Maturing a Two-Helix Minibinder Against an SbtR-like Regulator Domain

The target surface covered here is built mostly from helices. It offers a broad greasy patch of leucine, isoleucine, phenylalanine and alanine side chains, edged by acidic residues on one side and by an arginine and a histidine on another. The target is the SbtR-like C-terminal domain of a transcriptional regulator from the Terrabacteria group. Every structure and every outcome below was computed by a model; none was measured in an experiment.

Target sequence: MLAAYALMTYERPHGTELAALVHRGEHIARAQQQLSDFIRDLLTEGAETGDVRDDVAPDELASYCLHALAAASSLPSKAAVRRLVMVTLAGLRPPR

Starting binder sequence: SPGMSIFDLIASLFREIAAVIYAAGQSKDPDPLAVLIDQADKDLPLVKKYKKKFKELKARRAQ

Modelled complex:
């Protein structure tokens, strides 16, 4: 049994709860990708102007930044969030 | 220059992203993922806002 076929069959016959979970996962992935793509475009422009490091692929930097910022959901205070942002931004500067 | 640098634009965006994620994590009722799902269907308002700023920044630099 192919995993892809089983997922397609499983979604159709088992009702809305499982279909809703898959649909929600697809929406989250799309939102994440949309934001990641835009961050990559900004980082690419910043590397061209000399404001952002050019020794790491913009796709990788964008992924690092987005995953780092996701940690904000588990932080205990706005002050901790500000520090997370500060550290994340510091990692974008060109090396000395 | 009277406008933002590209780094200032990135910094402003990251502060807003982190604020949204933080607020979602503090919510008692809503699933934080539900907030992202709704935004994805409407081309994330935050992305739309910053795309406009980015176009404006590029236009100024071309002058």
């Amino acid at each position: 049994m192919l995993a892809a076929y089983a997922l397609m069959t499983y979604e159709r016959p088992h009702g809305t709860e499982l279909a809703a979970l898959v649909h929600r996962g697809e929406h989250i992935a799309r939102a994440q990708q949309q934001l990641s793509d835009f961050i990559r475009d900004l980082l690419t422009e910043g590397a061209e102007t000399g404001d952002v490091r050019d020794d790491v692929a913009p796709d990788e930097l964008a992924s690092y930044c987005l995953h780092a910022l996701a940690a904000a959901s588990s932080l205990p205070s706005k002050a901790a969030v500000r520090r997370l942002v500060m550290v994340t931004l510091a990692g974008l500067r060109p090396p000395r | 220059s009277p406008g933002m640098s590209i780094f200032d634009l990135i910094a402003s965006l990251f502060r807003e992203i982190a604020a949204v994620i933080y607020a979602a994590g503090q919510s008692k009722d809503p699933d934080p993922l539900a907030v992202l799902i709704d935004q994805a269907d409407k081309d994330l308002p935050l992305v739309k806002k910053y795309k406009k700023k980015f176009k404006e920044l590029k236009a100024r630099r071309a002058q």

The binder was a minibinder of 63 residues that met the target with two helices. On helix 1, the binder's Phe14 sat at the centre of the greasy patch, against the target's Ile39, Cys65, Leu69, Thr88, Leu89 and Leu92. Binder residues Ile6 and Phe7 lay near the target's Asp51, while Ile21 and Tyr22 covered the other end of the helix. On helix 2, the binder's Ile37 lay by the target's Arg24, His27 and Ile28, and Phe54 reached the target's Phe38, Leu42 and Glu45. Each mutant below carried two mutations and was compared with the incumbent, the best design at that point.

Mutant 1. Arginine 15 to glutamate and isoleucine 21 to valine, both on helix 1, were together predicted to be neutral, so the starting design remained the incumbent. Residue 15 only grazed the target's Val85, before and after. Val21 kept the contacts of Ile21 with the target's Ala70, Ala72 and Ser73, probably because valine is also greasy and only slightly smaller.

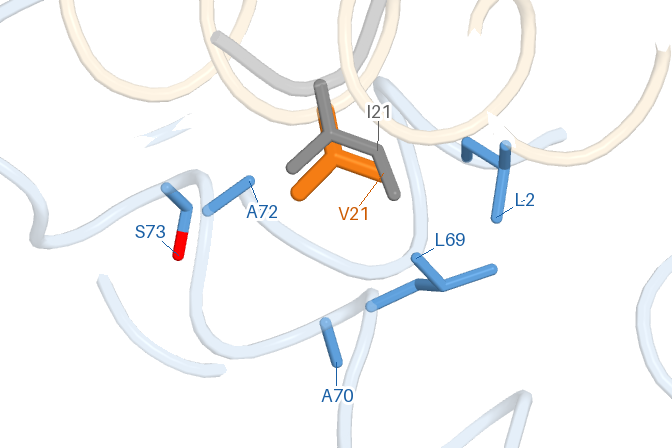
Close-up of isoleucine 21 to valine, with the old side chain gray, the new one orange and the target's residues, including Leu69, Ala70, Ala72 and Ser73, blue. The close-ups each come from a single predicted structure, whose polar contacts are dashed; the text follows the consensus of the predictions, so the two can differ.

Mutant 2. Phenylalanine 7 to methionine was joined by alanine 18 to serine, and the pair was predicted to be tolerated, with no real change from the incumbent, which stayed. Met7 still touched the target's Asp51 and Arg93 but let go of Leu89. Ser18 made the same light contacts as Ala18. Methionine is greasy like phenylalanine, which may be why the swap cost so little.

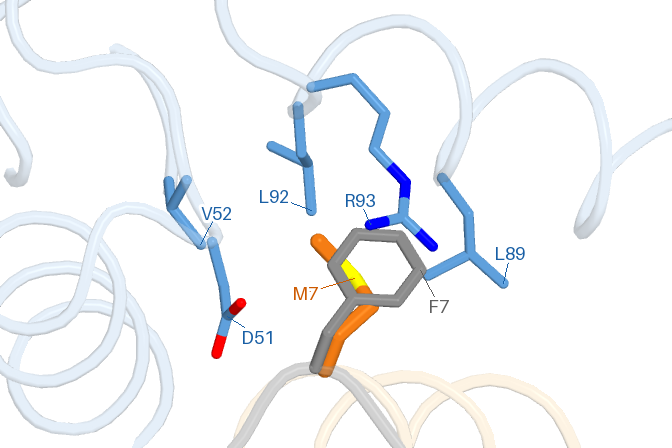
Close-up of phenylalanine 7 to methionine, beside the target's Asp51, Val52, Leu89, Leu92 and Arg93.

Mutant 3. Phenylalanine 14 to tryptophan and alanine 40 to valine were expected to bind about as strongly as the incumbent, which was kept. Trp14 held all six target contacts of Phe14, from Ile39 to Leu92, and Val40 still rested on the target's Ala31. Both changes put a larger greasy side chain where a smaller one had been, and the modelled surface appeared to accommodate them.

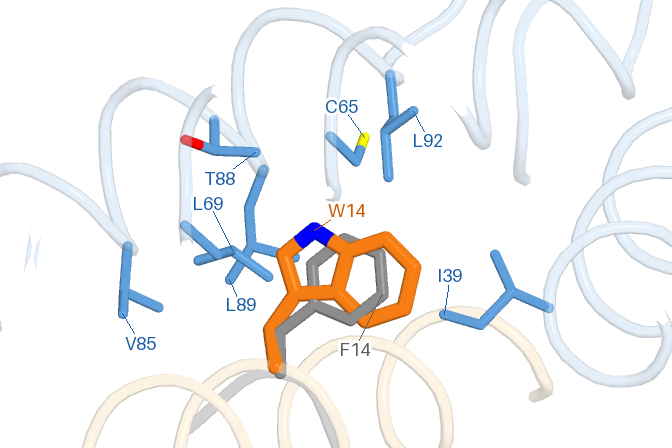
Close-up of phenylalanine 14 to tryptophan, among the target's Ile39, Cys65, Leu69, Val85, Thr88, Leu89 and Leu92.

Mutant 4. With isoleucine 6 to glutamine and isoleucine 17 to methionine, the prediction was again neutral, and the incumbent was unchanged. Gln6 gave up the target's Thr49 but stayed against Glu45, Gly46 and Asp51, and its side chain hydrogen-bonded to the backbone of the target's Leu42. Met17 kept Leu35 and Leu69 and added Ile39. A polar side chain probably suited position 6 because its surroundings included acidic residues.

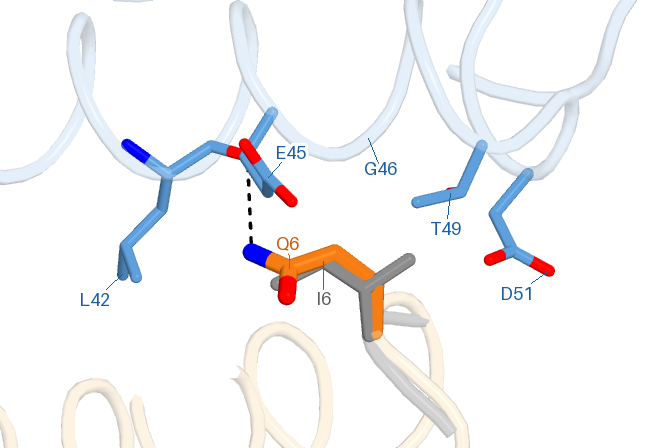
Close-up of isoleucine 6 to glutamine, near the target's Leu42, Glu45, Gly46, Thr49 and Asp51.

Mutant 5. Alanine 11 to arginine and isoleucine 21 to serine came next, and they too were predicted to be tolerated, leaving the incumbent in place. Arg11 stayed on the target's Leu89 but brought its positive charge close to the target's Arg93, a likely source of mild repulsion. Ser21, small and polar, kept only Ala70 of the three residues Ile21 had touched. The contacts alone do not explain why these losses mattered so little.

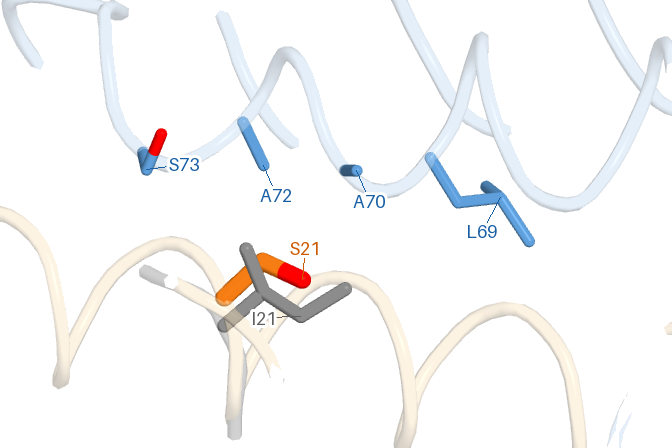
Close-up of isoleucine 21 to serine, facing the target's Leu69, Ala70, Ala72 and Ser73.

Mutant 6. Leucine 9 to methionine, paired with tyrosine 22 to leucine, gave no predicted gain or loss worth the name, and the incumbent stood. Residue 9 only brushed the target's Leu42 in either form. Leu22 dropped the target's Ser77 but still covered Lys78 and Val81, which suggests that a greasy side chain could serve there without an aromatic ring.

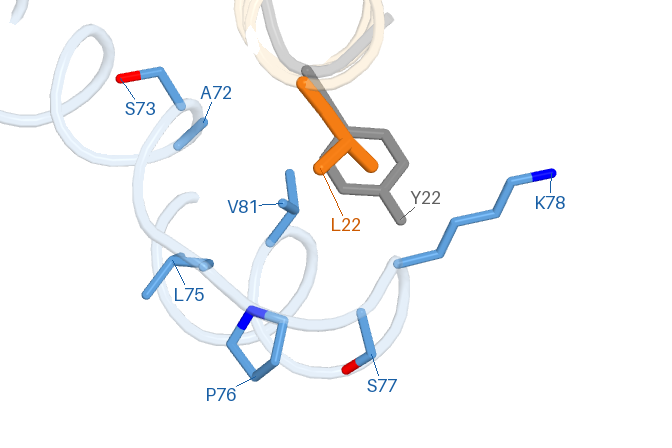
Close-up of tyrosine 22 to leucine, by the target's Ala72, Ser73, Leu75, Pro76, Ser77, Lys78 and Val81.

Mutant 7. Phenylalanine 14 to tyrosine and isoleucine 37 to methionine were predicted to be neutral as a pair, so nothing was carried forward. Tyr14 lost the target's Ile39 and Leu92, yet gained Val85 and a side-chain hydrogen bond to the backbone of Cys65. Met37 held none of the steady contacts that Ile37 had made with the target's Arg24, His27 and Ile28. That this went unpunished suggests those contacts contributed little.

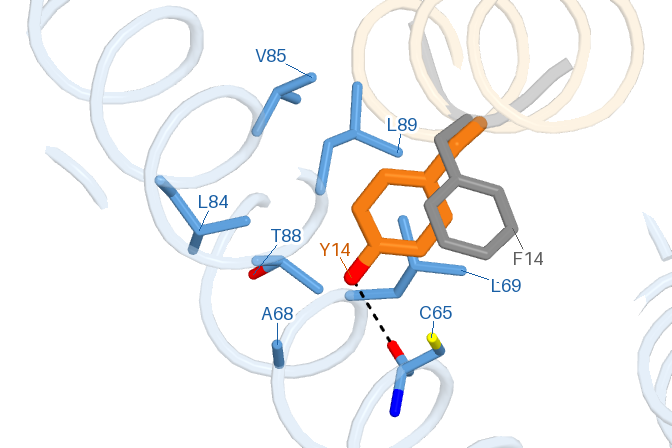
Close-up of phenylalanine 14 to tyrosine, with the target's Cys65, Ala68, Leu69, Leu84, Val85, Thr88 and Leu89.

Mutant 8. Tyrosine 22 to methionine and phenylalanine 54 to glutamine were expected to leave binding about where it was, and the incumbent was retained. Met22 matched every target contact of Tyr22. Gln54 moved away from the target's Phe38, kept Leu42, and hydrogen-bonded to the target's Asp41 and Glu45. Those polar bonds may have made up for the lost greasy contact.

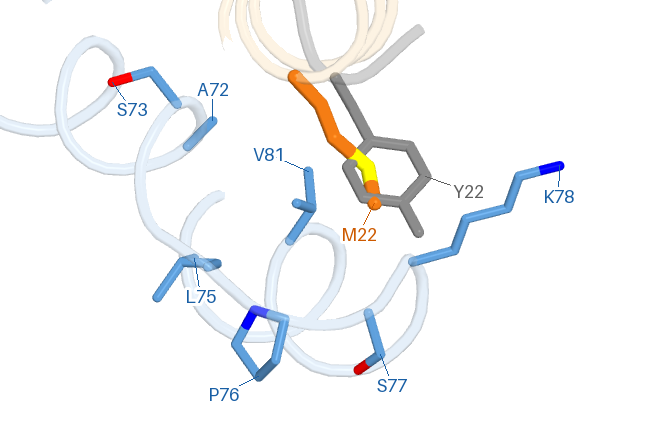
Close-up of tyrosine 22 to methionine, next to the target's Ala72, Ser73, Leu75, Pro76, Ser77, Lys78 and Val81.

Mutant 9. Isoleucine 37 to glutamate and lysine 51 to arginine, both on helix 2, were together predicted to be advantageous, a plain gain, and this mutant became the new incumbent. Glu37 made no steady contact, though its negative charge was now on the side of the binder facing the target's Arg24. Arg51 stayed on the target's Phe38 and formed a salt bridge with the target's Asp41. Opposite charges probably helped, but the pair does not show which mutation mattered.

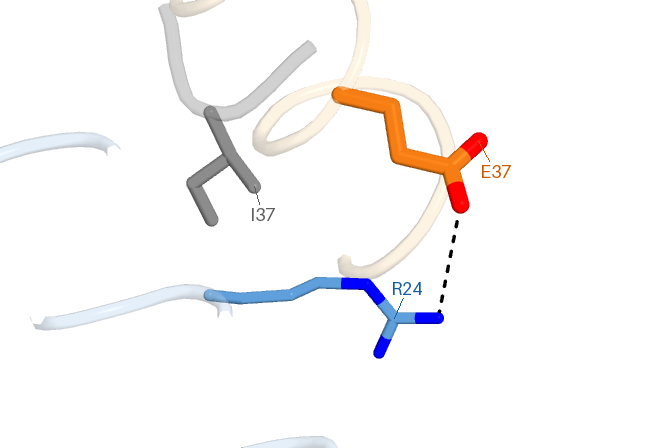
Close-up of isoleucine 37 to glutamate near the target's Arg24, with the old binder laid onto the new pose.

Mutant 10. Phenylalanine 14 to leucine and glutamate 37 to aspartate were predicted to be neutral against the new incumbent, which kept its place. Leu14, with no ring, still lay on the target's Cys65, Leu69 and Leu89 but lost Ile39, Thr88 and Leu92. Asp37 kept the acidic charge and only skimmed the target's His27. The salt bridge from the binder's Arg51 to the target's Asp41 also disappeared, without a clear predicted cost.

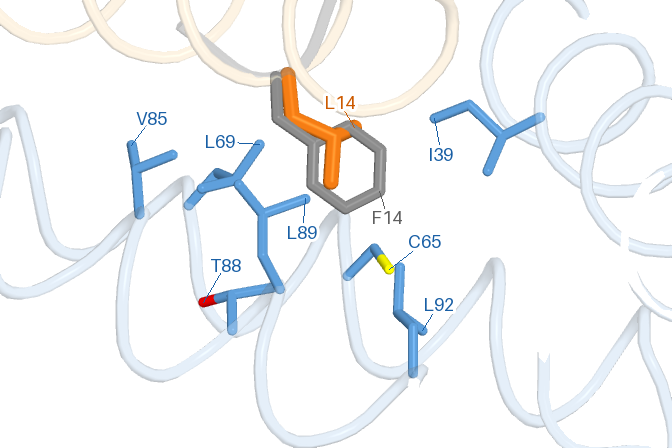
Close-up of phenylalanine 14 to leucine, amid the target's Ile39, Cys65, Leu69, Val85, Thr88, Leu89 and Leu92.

Mutant 11. Glutamine 39 to alanine and leucine 57 to tyrosine were predicted to be highly beneficial together, a large gain, and the mutant replaced the incumbent. Residue 39 had no steady target contact before or after. Leu57 had none either, but Tyr57 lay against the target's Glu45 and hydrogen-bonded to it, as a polar aromatic side chain can. Elsewhere, the binder's Glu37 now touched the target's Arg24 and Ile28, and its Asp31 formed a salt bridge with Arg24. Tyrosine 57 is the likelier source of the gain, though the two mutations were never separated.

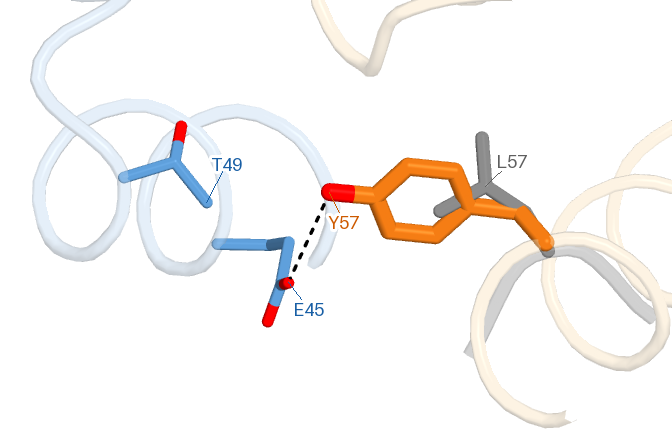
Close-up of leucine 57 to tyrosine, close to the target's Glu45 and Thr49.

Mutant 12. Phenylalanine 7 to methionine returned, this time with arginine 51 to lysine, and the pair was predicted to be tolerated; the incumbent held. Met7 had only glancing contact with the target's Asp51, Val52, Leu92 and Arg93. Lys51 still lay on the target's Phe38 but lost the salt bridge with Asp41. Lysine keeps the positive charge, which may be enough at this position.

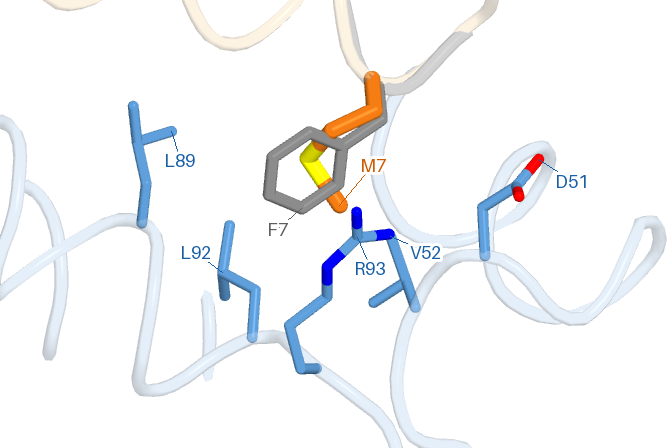
Close-up of phenylalanine 7 to methionine in the later incumbent, by the target's Asp51, Val52, Leu89, Leu92 and Arg93.

Mutant 13. Alanine 11 to threonine and glutamate 37 to valine were together predicted to be deleterious, a plain loss, and were not carried forward. Thr11 kept the contact with the target's Leu89. Glu37 had touched the target's Arg24 and Ile28 and held a salt bridge with Arg24; Val37 touched only Arg24 and, being uncharged, could form no salt bridge. That lost charge is a reasonable suspect, but threonine 11 was not tested apart from it.

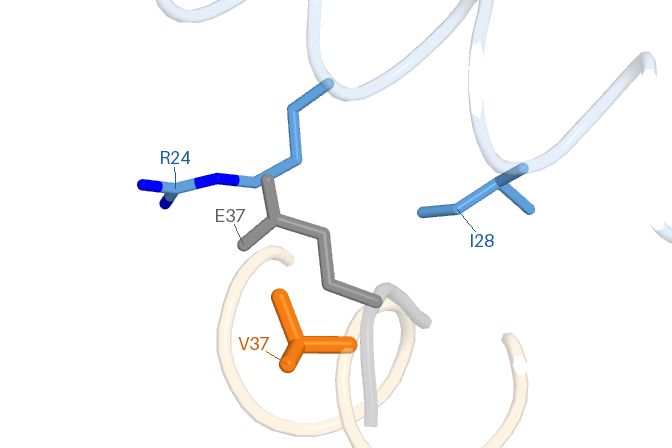
Close-up of glutamate 37 to valine, opposite the target's Arg24 and Ile28.

Mutant 14. For isoleucine 21 to asparagine with tyrosine 22 to phenylalanine, the prediction was neutral, and the incumbent remained. Asn21 kept the target's Ala70, lost Leu69, Ala72 and Ser73 as packing partners, and used its side chain to hydrogen-bond to the backbone of Leu69. Phe22 held all the contacts of Tyr22 with the target's Ser77, Lys78 and Val81, so the tyrosine's hydroxyl seemed dispensable.

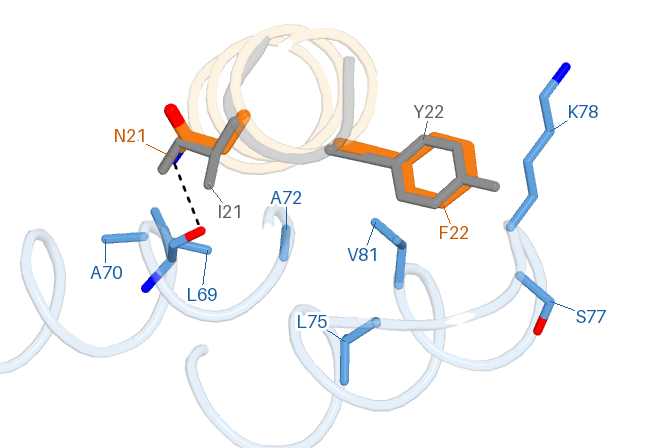
Close-up of tyrosine 22 to phenylalanine and isoleucine 21 to asparagine, near the target's Leu69, Ala70, Ala72, Leu75, Ser77, Lys78 and Val81.

Mutant 15. Phenylalanine 7 to tryptophan and tyrosine 22 to leucine were expected to make neither a stronger nor a weaker binder, so the incumbent stayed. The larger Trp7 kept the target's Asp51, Leu89 and Arg93 and added Val52 and Leu92. Leu22 again gave up Ser77 while holding Lys78 and Val81. The extra contacts at position 7 brought no visible predicted benefit.

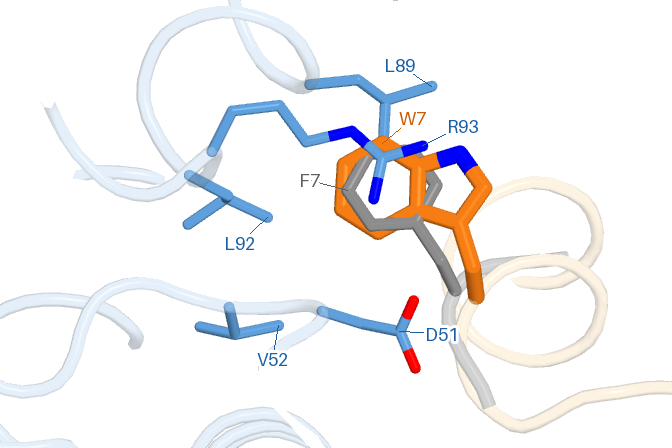
Close-up of phenylalanine 7 to tryptophan, against the target's Asp51, Val52, Leu89, Leu92 and Arg93.

Mutant 16. Glutamate 37 to glycine and tyrosine 50 to leucine were predicted to be strongly damaging, a large loss, and the incumbent was kept. Gly37, with no side chain to reach out, lost the salt bridge with the target's Arg24 and merely grazed Ile28, Ala31 and Gln34's neighbour Gln32. Leu50 still lay on the target's Phe38. The binder's Leu44 and Arg51 also lost target contacts. Glycine can loosen a helix, so it may have done harm beyond the missing charge, but the share owed to leucine 50 is unknown.

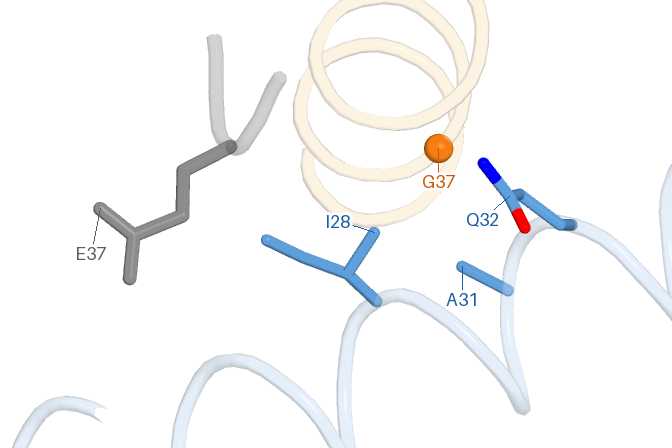
Close-up of glutamate 37 to glycine by the target's Ile28, Ala31 and Gln32, with the old binder laid onto the new pose.

Mutant 17. Leucine 9 to isoleucine and alanine 11 to lysine were predicted to be tolerated, and the incumbent did not change. Ile9 settled on the target's Leu42, which Leu9 had only grazed. Lys11 stayed on the target's Leu89, as Ala11 had. A long, charged side chain at position 11 was probably acceptable because it could keep that contact while its charged end remained near water.

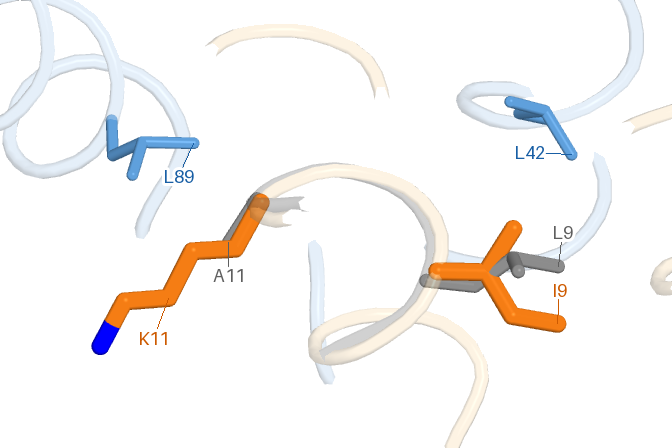
Close-up of alanine 11 to lysine and leucine 9 to isoleucine, beside the target's Leu42 and Leu89.

Mutant 18. Isoleucine 6 to leucine and phenylalanine 7 to glutamate were predicted to be neutral, and the incumbent stood once more. Leu6 kept the target's Glu45 but lost Gly46 and Asp51. Glu7 had no steady contact, where Phe7 had touched Asp51, Leu89 and Arg93. The hydrogen bond from the binder's Tyr57 to the target's Glu45 was also missing. These contacts do not explain why so much loss had so little predicted effect.

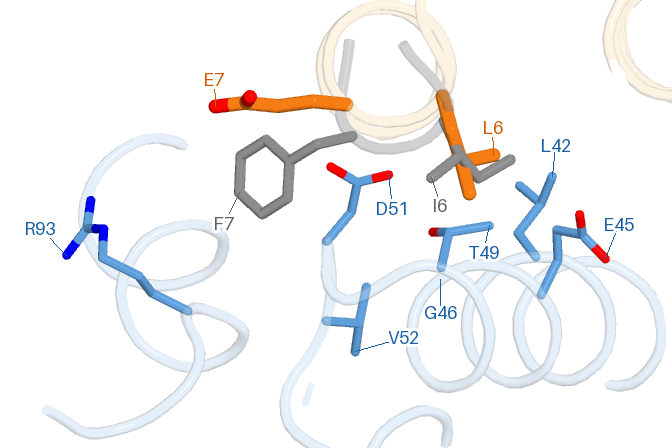
Close-up of isoleucine 6 to leucine and phenylalanine 7 to glutamate, near the target's Leu42, Glu45, Gly46, Thr49, Asp51, Val52 and Arg93.

The best design overall was therefore mutant 11, which carried glutamate 37, alanine 39, arginine 51 and tyrosine 57. It was predicted to be a far stronger binder than the starting design, with a confidently modelled interface.

Final binder sequence: SPGMSIFDLIASLFREIAAVIYAAGQSKDPDPLAVLEDAADKDLPLVKKYRKKFKEYKARRAQ

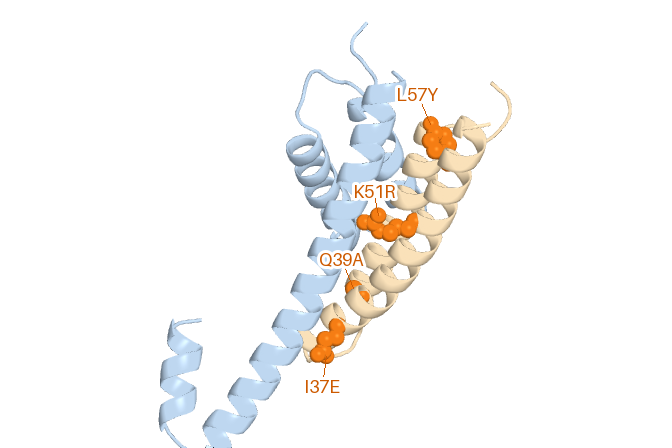
The whole final complex, with the target pale blue, the binder pale orange and the side chains that differ from the start shown as orange spheres.

What this target wants from a binder, as far as these predictions go, is a greasy first helix and a second helix with well-placed polar and charged groups. On helix 1, position 14 sat at the centre of the greasy patch and accepted phenylalanine, tryptophan, tyrosine or leucine, so the predictions favor a large, mostly greasy side chain without demanding one shape. Position 22 likewise took tyrosine, phenylalanine, leucine or methionine. Positions 6, 7, 11 and 21 were forgiving, and polar or charged replacements there were tolerated in at least one pair each.

The larger predicted changes all involved helix 2. At position 37, facing the target's Arg24, the predictions favor an acidic side chain: glutamate arrived with a gain, aspartate was tolerated, and valine and glycine each appeared in a losing pair. Methionine had been neutral in place of the original isoleucine, before glutamate was present. At position 57, tyrosine near the target's Glu45 is favored, with the caution that alanine 39 came with it. At position 51, a positive charge near the target's Asp41 suits the site, and arginine and lysine looked interchangeable in the later test.

The thing to avoid is replacing the acid at position 37 with a greasy side chain or with glycine once its salt bridge to Arg24 has formed. Leucine at position 50 and threonine at position 11 remain open questions, since each was seen only in a losing pair.